# Mutating a minibinder against a SAF domain-containing protein

The target is a SAF domain-containing protein from Nocardiopsaceae.

Target sequence: MRVINLTPHEVRVVDEEARVIRTWPSAPRPARVEAARVPLRDLDGIPLMAERRTRAANLPEPRAGVWFIVSSVVSSAHPERGDLLVPSDLVRDGRGVVTACRSFVVVSDSVCGARPLPLASTAPG

Starting binder sequence: SLEAWDPEDDDWGFLAFARGRIAHLYPVPRSLLGKSPDEMIEESRKLSPEERRRFLRTLRSAIRRARERGATRFVVVRSPEEALRLRRQ

The predicted pose of the binder on its target:
Amino acid sequence: MRVINLTPHEVRVVDEEARVIRTWPSAPRPARVEAARVPLRDLDGIPLMAERRTRAANLPEPRAGVWFIVSSVVSSAHPERGDLLVPSDLVRDGRGVVTACRSFVVVSDSVCGARPLPLASTAPG
Amino acid sequence: SLEAWDPEDDDWGFLAFARGRIAHLYPVPRSLLGKSPDEMIEESRKLSPEERRRFLRTLRSAIRRARERGATRFVVVRSPEEALRLRRQ
């Protein structure tokens, strides 16, 4: 099993006793998302703006047997991906700084069927 | 330590459960691949007392959290492809 850490930080997974199970260093080119604002046409004299989420930069295509650790923002931009691990059950030190995780989550539309596209909510069928 | 981490012994999987669009994944050792949580508990009785205590504490925490989230199925997966089958059910 192979895991590649695409966050800008070292990721550490620990057991219930806070013993380190595994550590993944950050890859050289972390995945990241930038949002863009896109003007829509006027609605009854009210200018409308939409926030268009870009796809993540530096996110590799899926590879057989490979997981990618990403931020929740990157995961959210790619709801079709089932290979993106987001650190969960976070461990914090006495200052509240995240030092480790105890698990990961995968958030994907592929379990429950297709999610509507962001711009297609009014286009059934 | 690094010398305790044999790359072949680092071959491990995730104990996975899914609820809706979210799968939760907890690391488990390779010896438990293909086993249900109940089978993992039974196999743990073959470990030394210290290994069993550490294992059971981790496993119980994962199962408890999964049950709190309404999960009814748990599998050990090694790849995203295996995890997709869990979520499609």
């Amino acid at each position: 099993m192979r895991v590649i850490n695409l966050t800008p930080h070292e990721v550490r997974v620990v057991d219930e006793e806070a013993r380190v199970i595994r550590t993944w260093p950050s890859a050289p080119r972390p995945a990241r998302v930038e949002a863009a604002r896109v003007p829509l046409r006027d609605l009854d004299g009210i200018p409308l703006m939409a926030e268009r989420r870009t796809r993540a930069a530096n996110l590799p295509e899926p590879r057989a047997g490979v997981w990618f650790i990403v931020s929740s923002v990157v995961s959210s931009a790619h709801p079709e991906r089932g290979d993106l691990l987001v650190p969960s059950d976070l461990v914090r030190d006495g200052r509240g700084v995240v030092t480790a995780c105890r698990s990961f989550v995968v958030v994907s539309d592929s379990v429950c069927g297709a999610r509507p596209l962001p711009l297609a909510s009014t286009a059934p069928g | 330590s690094l010398e305790a981490w044999d790359p072949e012994d680092d071959d491990w999987g995730f104990l996975a459960f899914a609820r809706g669009r979210i799968a939760h994944l907890y690391p488990v050792p390779r010896s438990l691949l293909g086993k249900s949580p109940d089978e993992m508990i039974e196999e743990s009785r073959k470990l030394s007392p210290e290994e069993r205590r550490r294992f059971l504490r981790t496993l119980r925490s994962a199962i408890r959290r999964a049950r709190e989230r309404g999960a009814t199925r748990f599998v050990v997966v090694r790849s995203p492809e295996e995890a997709l089958r869990l979520r499609r059910q």

All structures and binding effects described here come from computational prediction, and none from measurement.

## Round 1

The binder mutations G20F, Y26H and R88T give a variant far inferior by the score to the parent sequence, here the starting design. Binder Tyr26 originally hydrogen-bonds to target Asp89 and rests against Ser103, while Gly20 and Arg88 only graze the target. The variant has no reliable bound model. Histidine may be too short to replace tyrosine, or the loop may need the flexibility of glycine.

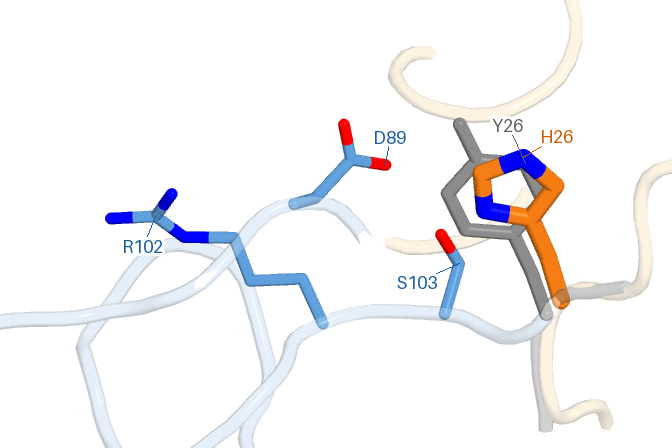
Y26H near target Asp89, Arg102 and Ser103, with the old side chain gray, the new one orange and target residues blue, as in all close-ups. Each close-up shows one of several predicted models, with close polar atoms joined by dashes; the text follows the consensus of the predictions, so the two can differ.

## Round 2

R21K with I22K leaves the score essentially unchanged, and the parent sequence is retained. Binder Lys21 keeps the backbone hydrogen bond to target Ser108 and adds a salt bridge to Asp109. Lys22 lies against target Val105 and Val107 as isoleucine did, presumably using its methylene groups. However, the binder shifts and its Tyr26 loses the bond to target Asp89, which may offset the gain.

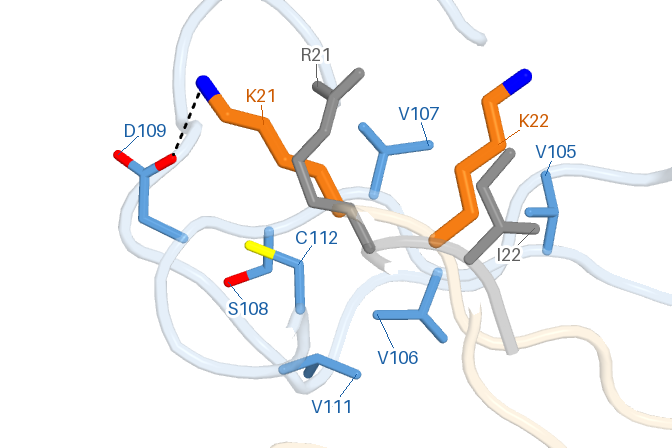
R21K and I22K beside target Val105 to Asp109, Val111 and Cys112.

## Round 3

With E50D, R78W and S79A, the design is far inferior by the score and cannot be placed confidently. The original residues make only marginal contacts: binder Glu50 with target Arg19, Arg78 with Met1 and Trp67, and Ser79 with Gly65 and Trp67. Such light contacts do not explain the loss.

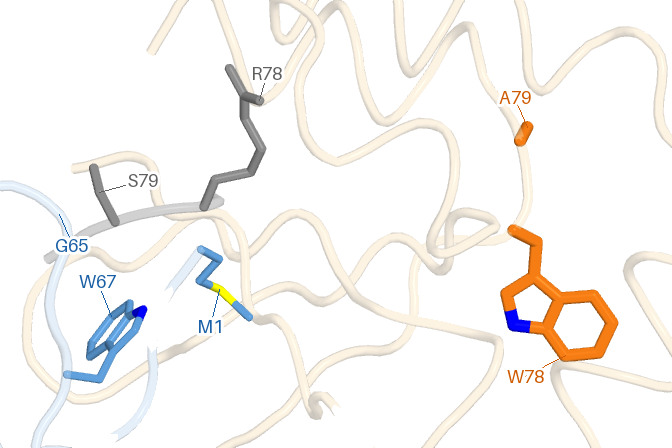
R78W and S79A, overlaid on the parent pose, near target Met1, Gly65 and Trp67.

## Round 4

R21W, I22F and A23V together are inferior by the score. In the parent sequence, binder Arg21 and Ala23 form backbone hydrogen bonds with target Ser108 and Val106, and Ile22 covers Val105 and Val107. No dependable pose emerges for the variant. Three adjacent bulkier side chains may hinder the close approach that strand pairing requires.

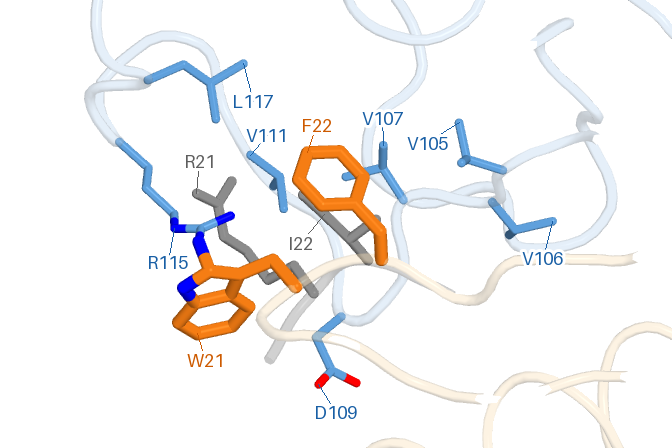
R21W and I22F with target Val105 to Val107, Asp109, Val111, Arg115 and Leu117.

## Round 5

Combining F14Y, L25M and E50D produces a far inferior design by the score, with an uncertain binding mode. Binder Phe14 normally sits against a hydrophobic patch of target Met1, Trp67, Leu85 and Phe104. Binder Leu25 also touches Trp67, along with Val106, and pairs its backbone with Phe104. A hydroxyl could be costly in this nonpolar setting, and methionine may fit less snugly than leucine. The peripheral E50D could also contribute.

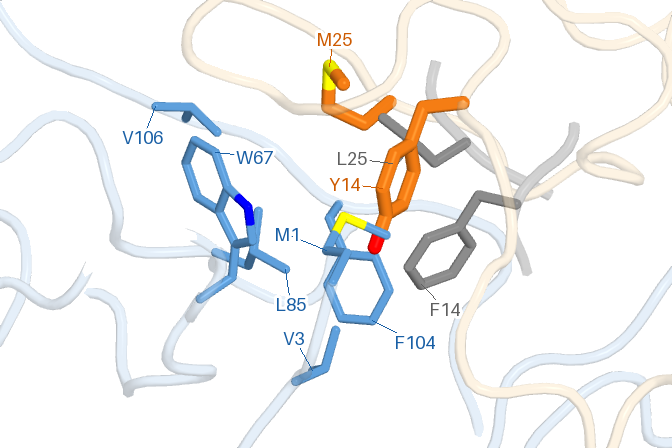
L25M and F14Y among target Met1, Val3, Trp67, Leu85, Phe104 and Val106.

## Round 6

The set F14W, A23F and L25K is far inferior by the score. No trustworthy complex is predicted. The mutations enlarge the binder ring on the hydrophobic patch, add bulk where the binder strand pairs with target Val106, and put a charge where leucine met target Trp67. Any of these could disrupt the fit.

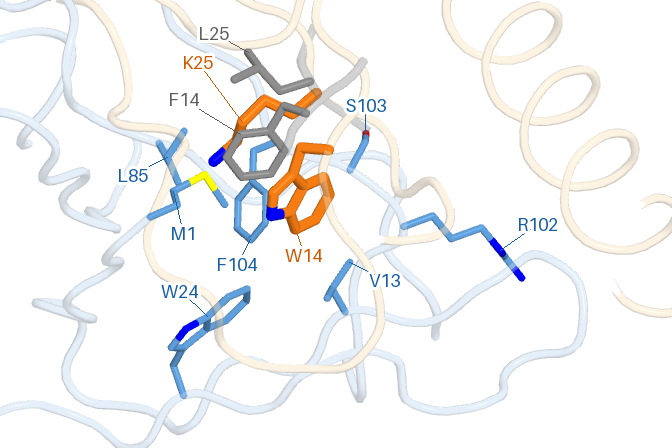
F14W and L25K, overlaid on the parent pose, with target Met1, Val13, Trp24, Leu85 and Arg102 to Phe104.

## Round 7

P7V and I22K score about level with the parent sequence, which stays in place. Binder Val7 brushes target Met1 and Arg2, where proline had no stable contact, and Lys22 again preserves packing on Val105 and Val107. Binder Trp5 trades target Ile21 for Ala27 and Pro28, and binder Asp6 gains a salt bridge to Arg2, while Tyr26 loses its bond to target Asp89. Position 22 appears to tolerate a long side chain with a charged tip.

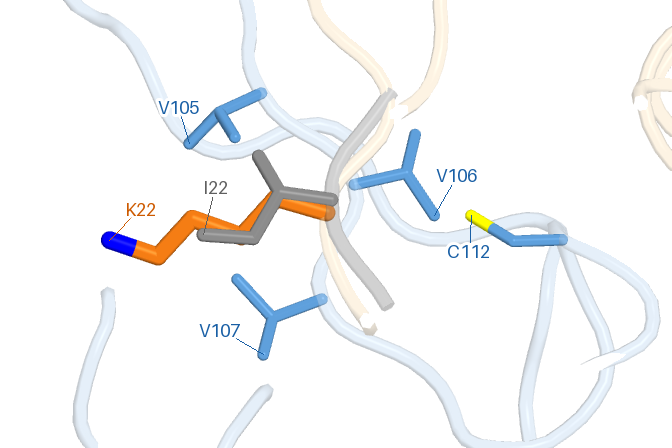
I22K beside target Val105, Val106, Val107 and Cys112.

## Round 8

By the score, F14W with R87Y and R88E is inferior to the parent sequence, and its pose is unresolved. Tryptophan may be too large for the space binder Phe14 occupies. The variant also removes binder Arg87, which hydrogen-bonds to target Ser110 and leans on Val111, and reverses the charge next to it, so the cause is ambiguous.

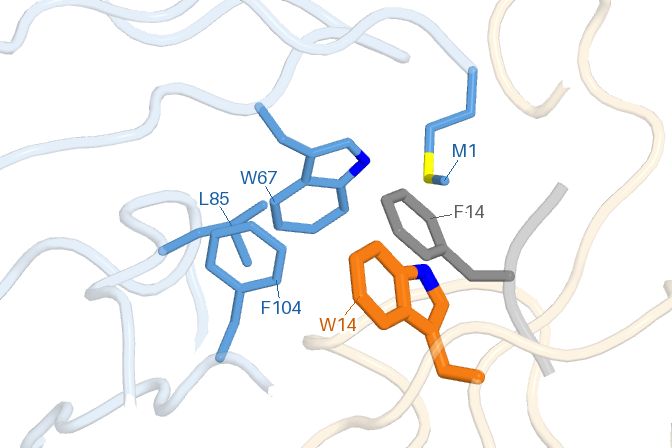
F14W against target Met1, Trp67, Leu85 and Phe104.

## Round 9

The pair W12V and F14V proves far inferior by the score. Binder Trp12 covers target Met1, Arg22 and Trp24, and Phe14 covers the neighboring hydrophobic patch. Valine is nonpolar but much smaller than either ring. The lack of a convincing bound structure may reflect too little buried surface.

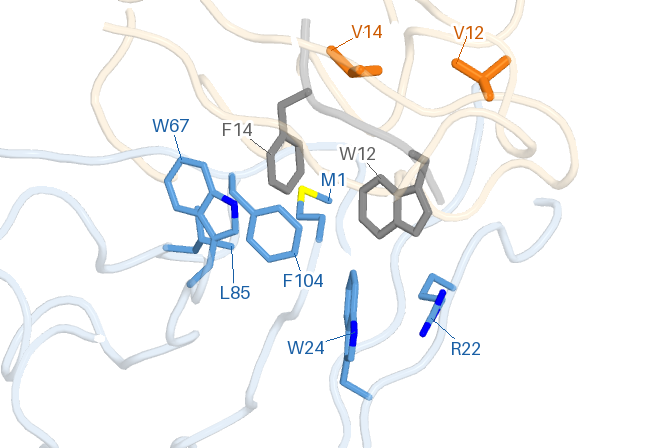
F14V and W12V, overlaid on the parent pose, with target Met1, Arg22, Trp24, Trp67, Leu85 and Phe104.

## Round 10

F14L, L25N and E81D yield a far inferior score and no credible pose. Leucine lacks the flat aromatic face of binder Phe14, and asparagine brings a polar amide toward target Trp67 and Val106. Binder Glu81 hydrogen-bonds to the backbone of target Gly65, which the shorter aspartate may not reach.

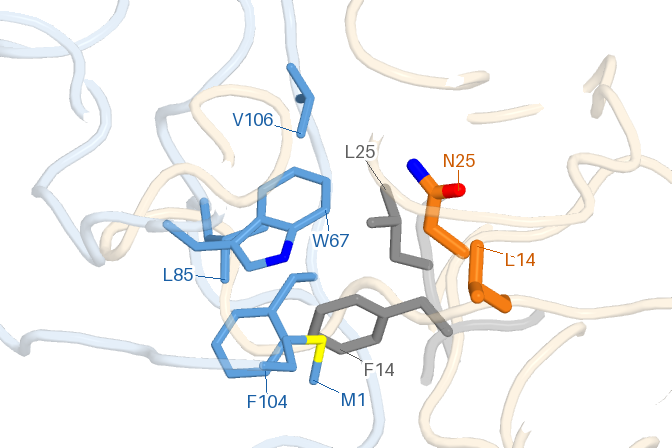
L25N and F14L, overlaid on the parent pose, with target Met1, Trp67, Leu85, Phe104 and Val106.

## Round 11

A variant carrying R21K, I22T and R87L is far inferior by the score, with no well-defined placement. R21K was tolerated in round 2, which points toward its companions. Threonine offers less hydrocarbon to target Val105 and Val107 than isoleucine or lysine, and leucine cannot make the side-chain hydrogen bond that arginine offers target Ser110.

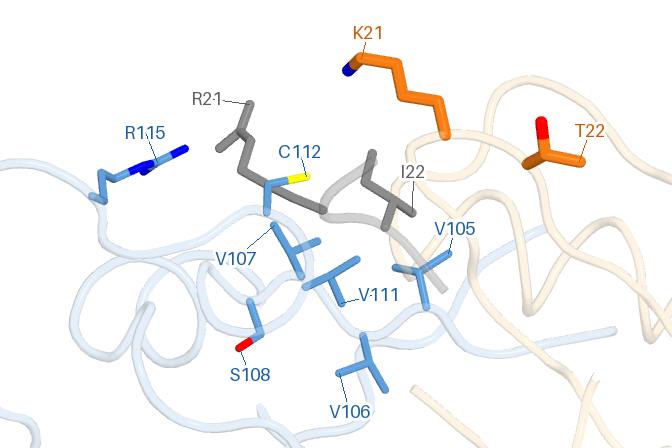
R21K and I22T, overlaid on the parent pose, with target Val105 to Ser108, Val111, Cys112 and Arg115.

## Round 12

F14R plus R57D is far inferior by the score, and the complex cannot be modelled with confidence. Arginine brings a charge to the target's hydrophobic patch. Meanwhile, binder Arg57, a salt-bridge partner of target Glu17, becomes an acid likely to repel it. Both changes seem unfavorable.

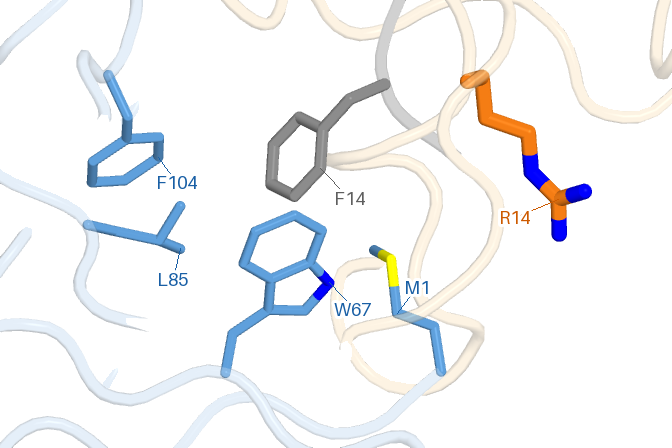
F14R, overlaid on the parent pose, with target Met1, Trp67, Leu85 and Phe104.

## Round 13

P27L and A83V make the design far superior by the score, and it becomes the parent sequence. Binder Pro27 touched only target Val13, whereas Leu27 also reaches Arg22 and Trp24. Binder Val83, in the third helix, packs against target Trp67, which alanine scarcely reached. Both appear to fill space beside aromatic rings, though their effects cannot be separated.

The pose also shifts. Binder Asp6 and Asp9 form salt bridges with target Arg22, and binder Trp12 leaves target Met1 and Trp24 for Ile21, which binder Trp5 gives up.

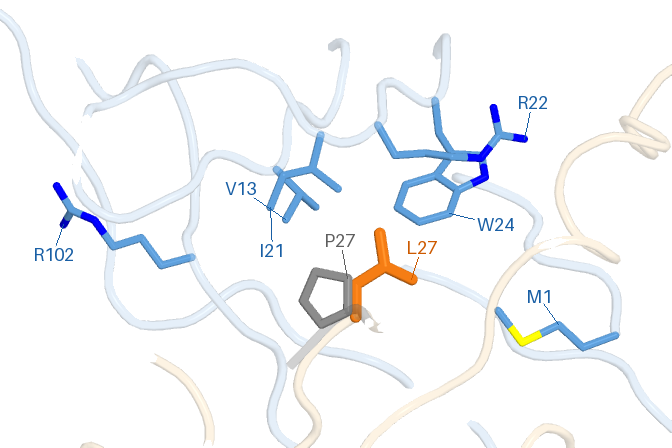
P27L among target Met1, Val13, Ile21, Arg22, Trp24 and Arg102.

## Round 14

Adding G13A, R21K and F74P gives a design superior by the score, and all three pass into the parent sequence. Binder Lys21 retains the backbone bond to target Ser108, now packs against Ser108 and Asp109, and forms a salt bridge with the latter. Binder Ala13, like glycine, only skims target Met1, and position 74 makes no lasting contact in either form. The salt bridge is the visible gain, but it also appeared in round 2 without net benefit, so the other mutations may help by stabilizing the binder.

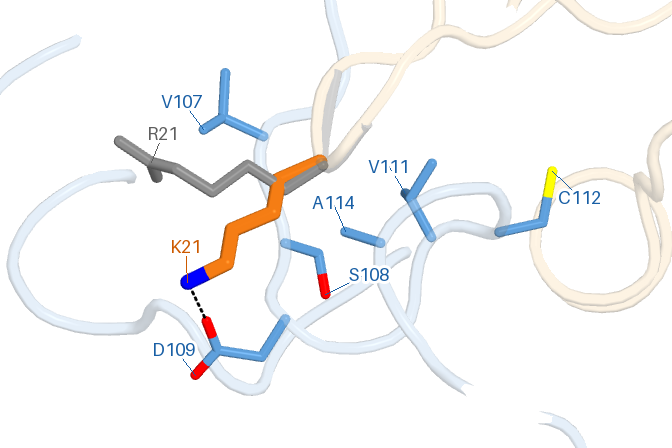
R21K beside target Val107, Ser108, Asp109, Val111, Cys112 and Ala114.

## Round 15

H24R and R67K make little difference by the score and are not kept. Binder Arg24 preserves histidine's contact with target Val105 and adds hydrogen bonds to Ser88 and Ser103 and a salt bridge to Asp89. Binder position 67 stays clear of the target. Elsewhere the binder's N-terminal loop exchanges partners, and its Ala23 loses target Val111. These losses, or the cost of stripping water from polar groups, may cancel the new bonds.

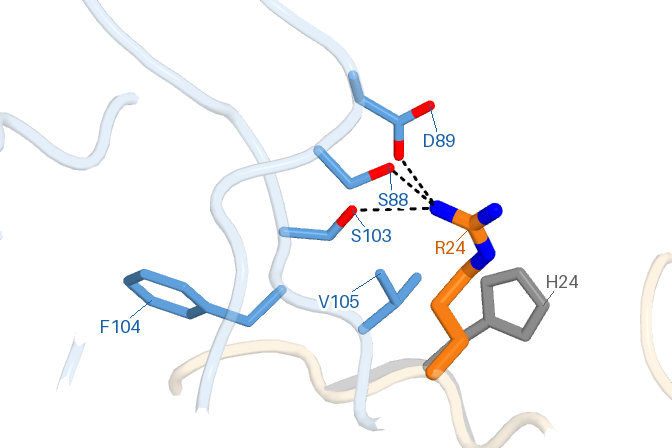
H24R near target Ser88, Asp89, Ser103, Phe104 and Val105.

## Round 16

The combination F14R, R78M and L86I is far inferior by the score, without a reliable pose. In the current parent sequence, binder Arg78 touches target Met1 and hydrogen-bonds through backbone to Trp67, while Leu86 contacts Cys112. Disturbing these may matter, but a charge on the hydrophobic patch is the likelier problem, consistent with round 12.

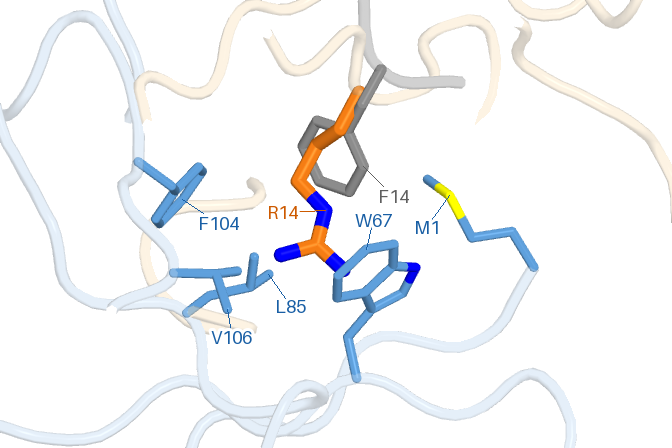
F14R, overlaid on the parent pose, with target Met1, Trp67, Leu85, Phe104 and Val106.

## Round 17

P7V, L27P and R87L leave the design inferior by the score. The restored binder Pro27 touches target Val13 and Ile21 instead of Arg22 and Trp24, and binder Trp12 returns to target Met1 and Trp24. Binder Leu87 loses arginine's packing on target Cys112, while Val7 remains marginal. The result supports a role for Leu27 without isolating it.

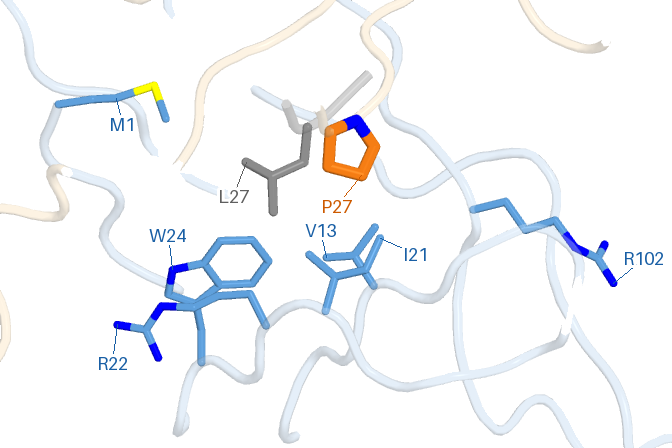
L27P among target Met1, Val13, Ile21, Arg22, Trp24 and Arg102.

## Round 18

D9E with L25W is far inferior by the score, and its bound position is uncertain. Binder Asp9 hardly contacts target Met1, and glutamate keeps its charge. Binder Leu25 fits against target Trp67 and Val106 while its backbone pairs with Phe104, so crowding by the large indole is the more plausible cause.

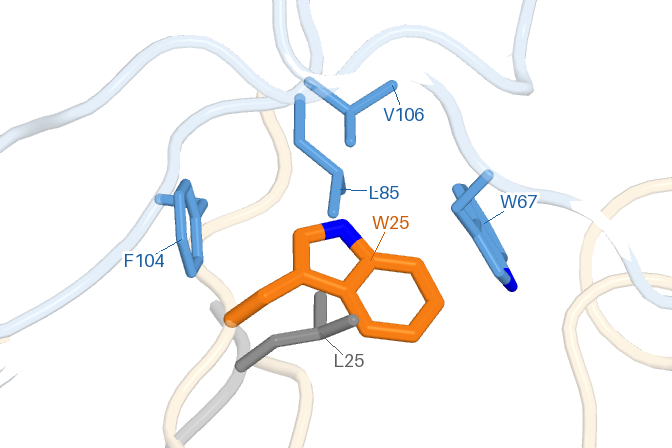
L25W against target Trp67, Leu85, Phe104 and Val106.

## What the predictions favor

The best design comes from round 14 and carries G13A, R21K, P27L, F74P and A83V. It is far superior by the score to the starting design, and its interface is predicted with confidence.

Final binder sequence: SLEAWDPEDDDWAFLAFARGKIAHLYLVPRSLLGKSPDEMIEESRKLSPEERRRFLRTLRSAIRRARERGATRPVVVRSPEEVLRLRRQ

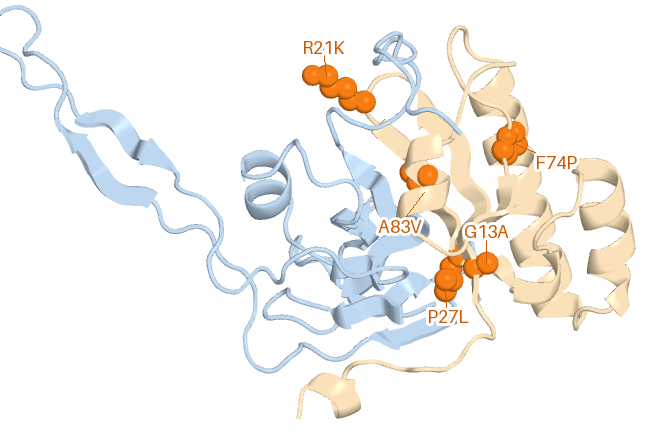
The final complex, with the target pale blue, the binder pale orange and side chains that differ from the start as orange spheres.

The predictions favor a binder that pairs its backbone at positions 21, 23 and 25 with target Ser108, Val106 and Phe104. Along this stretch, the preferred design has lysine at 21 facing target Asp109, a small alanine at 23, and enough hydrocarbon at 22 to cover target Val105 and Val107.

The target's hydrophobic patch around Trp67 is best served by binder Phe14 and Leu25, flanked by Pro80 and Val83. Every variant altering position 14 or 25 loses ground, although each also carries other mutations. Binder Leu27 extends the packing to target Arg22 and Trp24. At the rim, complementary charges pair binder Asp6 and Glu8 with target Arg2, binder Glu50 with target Arg19, and binder Arg57 with target Glu17.

The modelled results argue against charge, polarity or altered size at binder positions 14 and 25, added bulk across 21 to 23, and an acid facing target Glu17. Extra polar contacts alone need not improve predicted binding, and the largest gain accompanies modestly larger nonpolar side chains beside the target's tryptophans.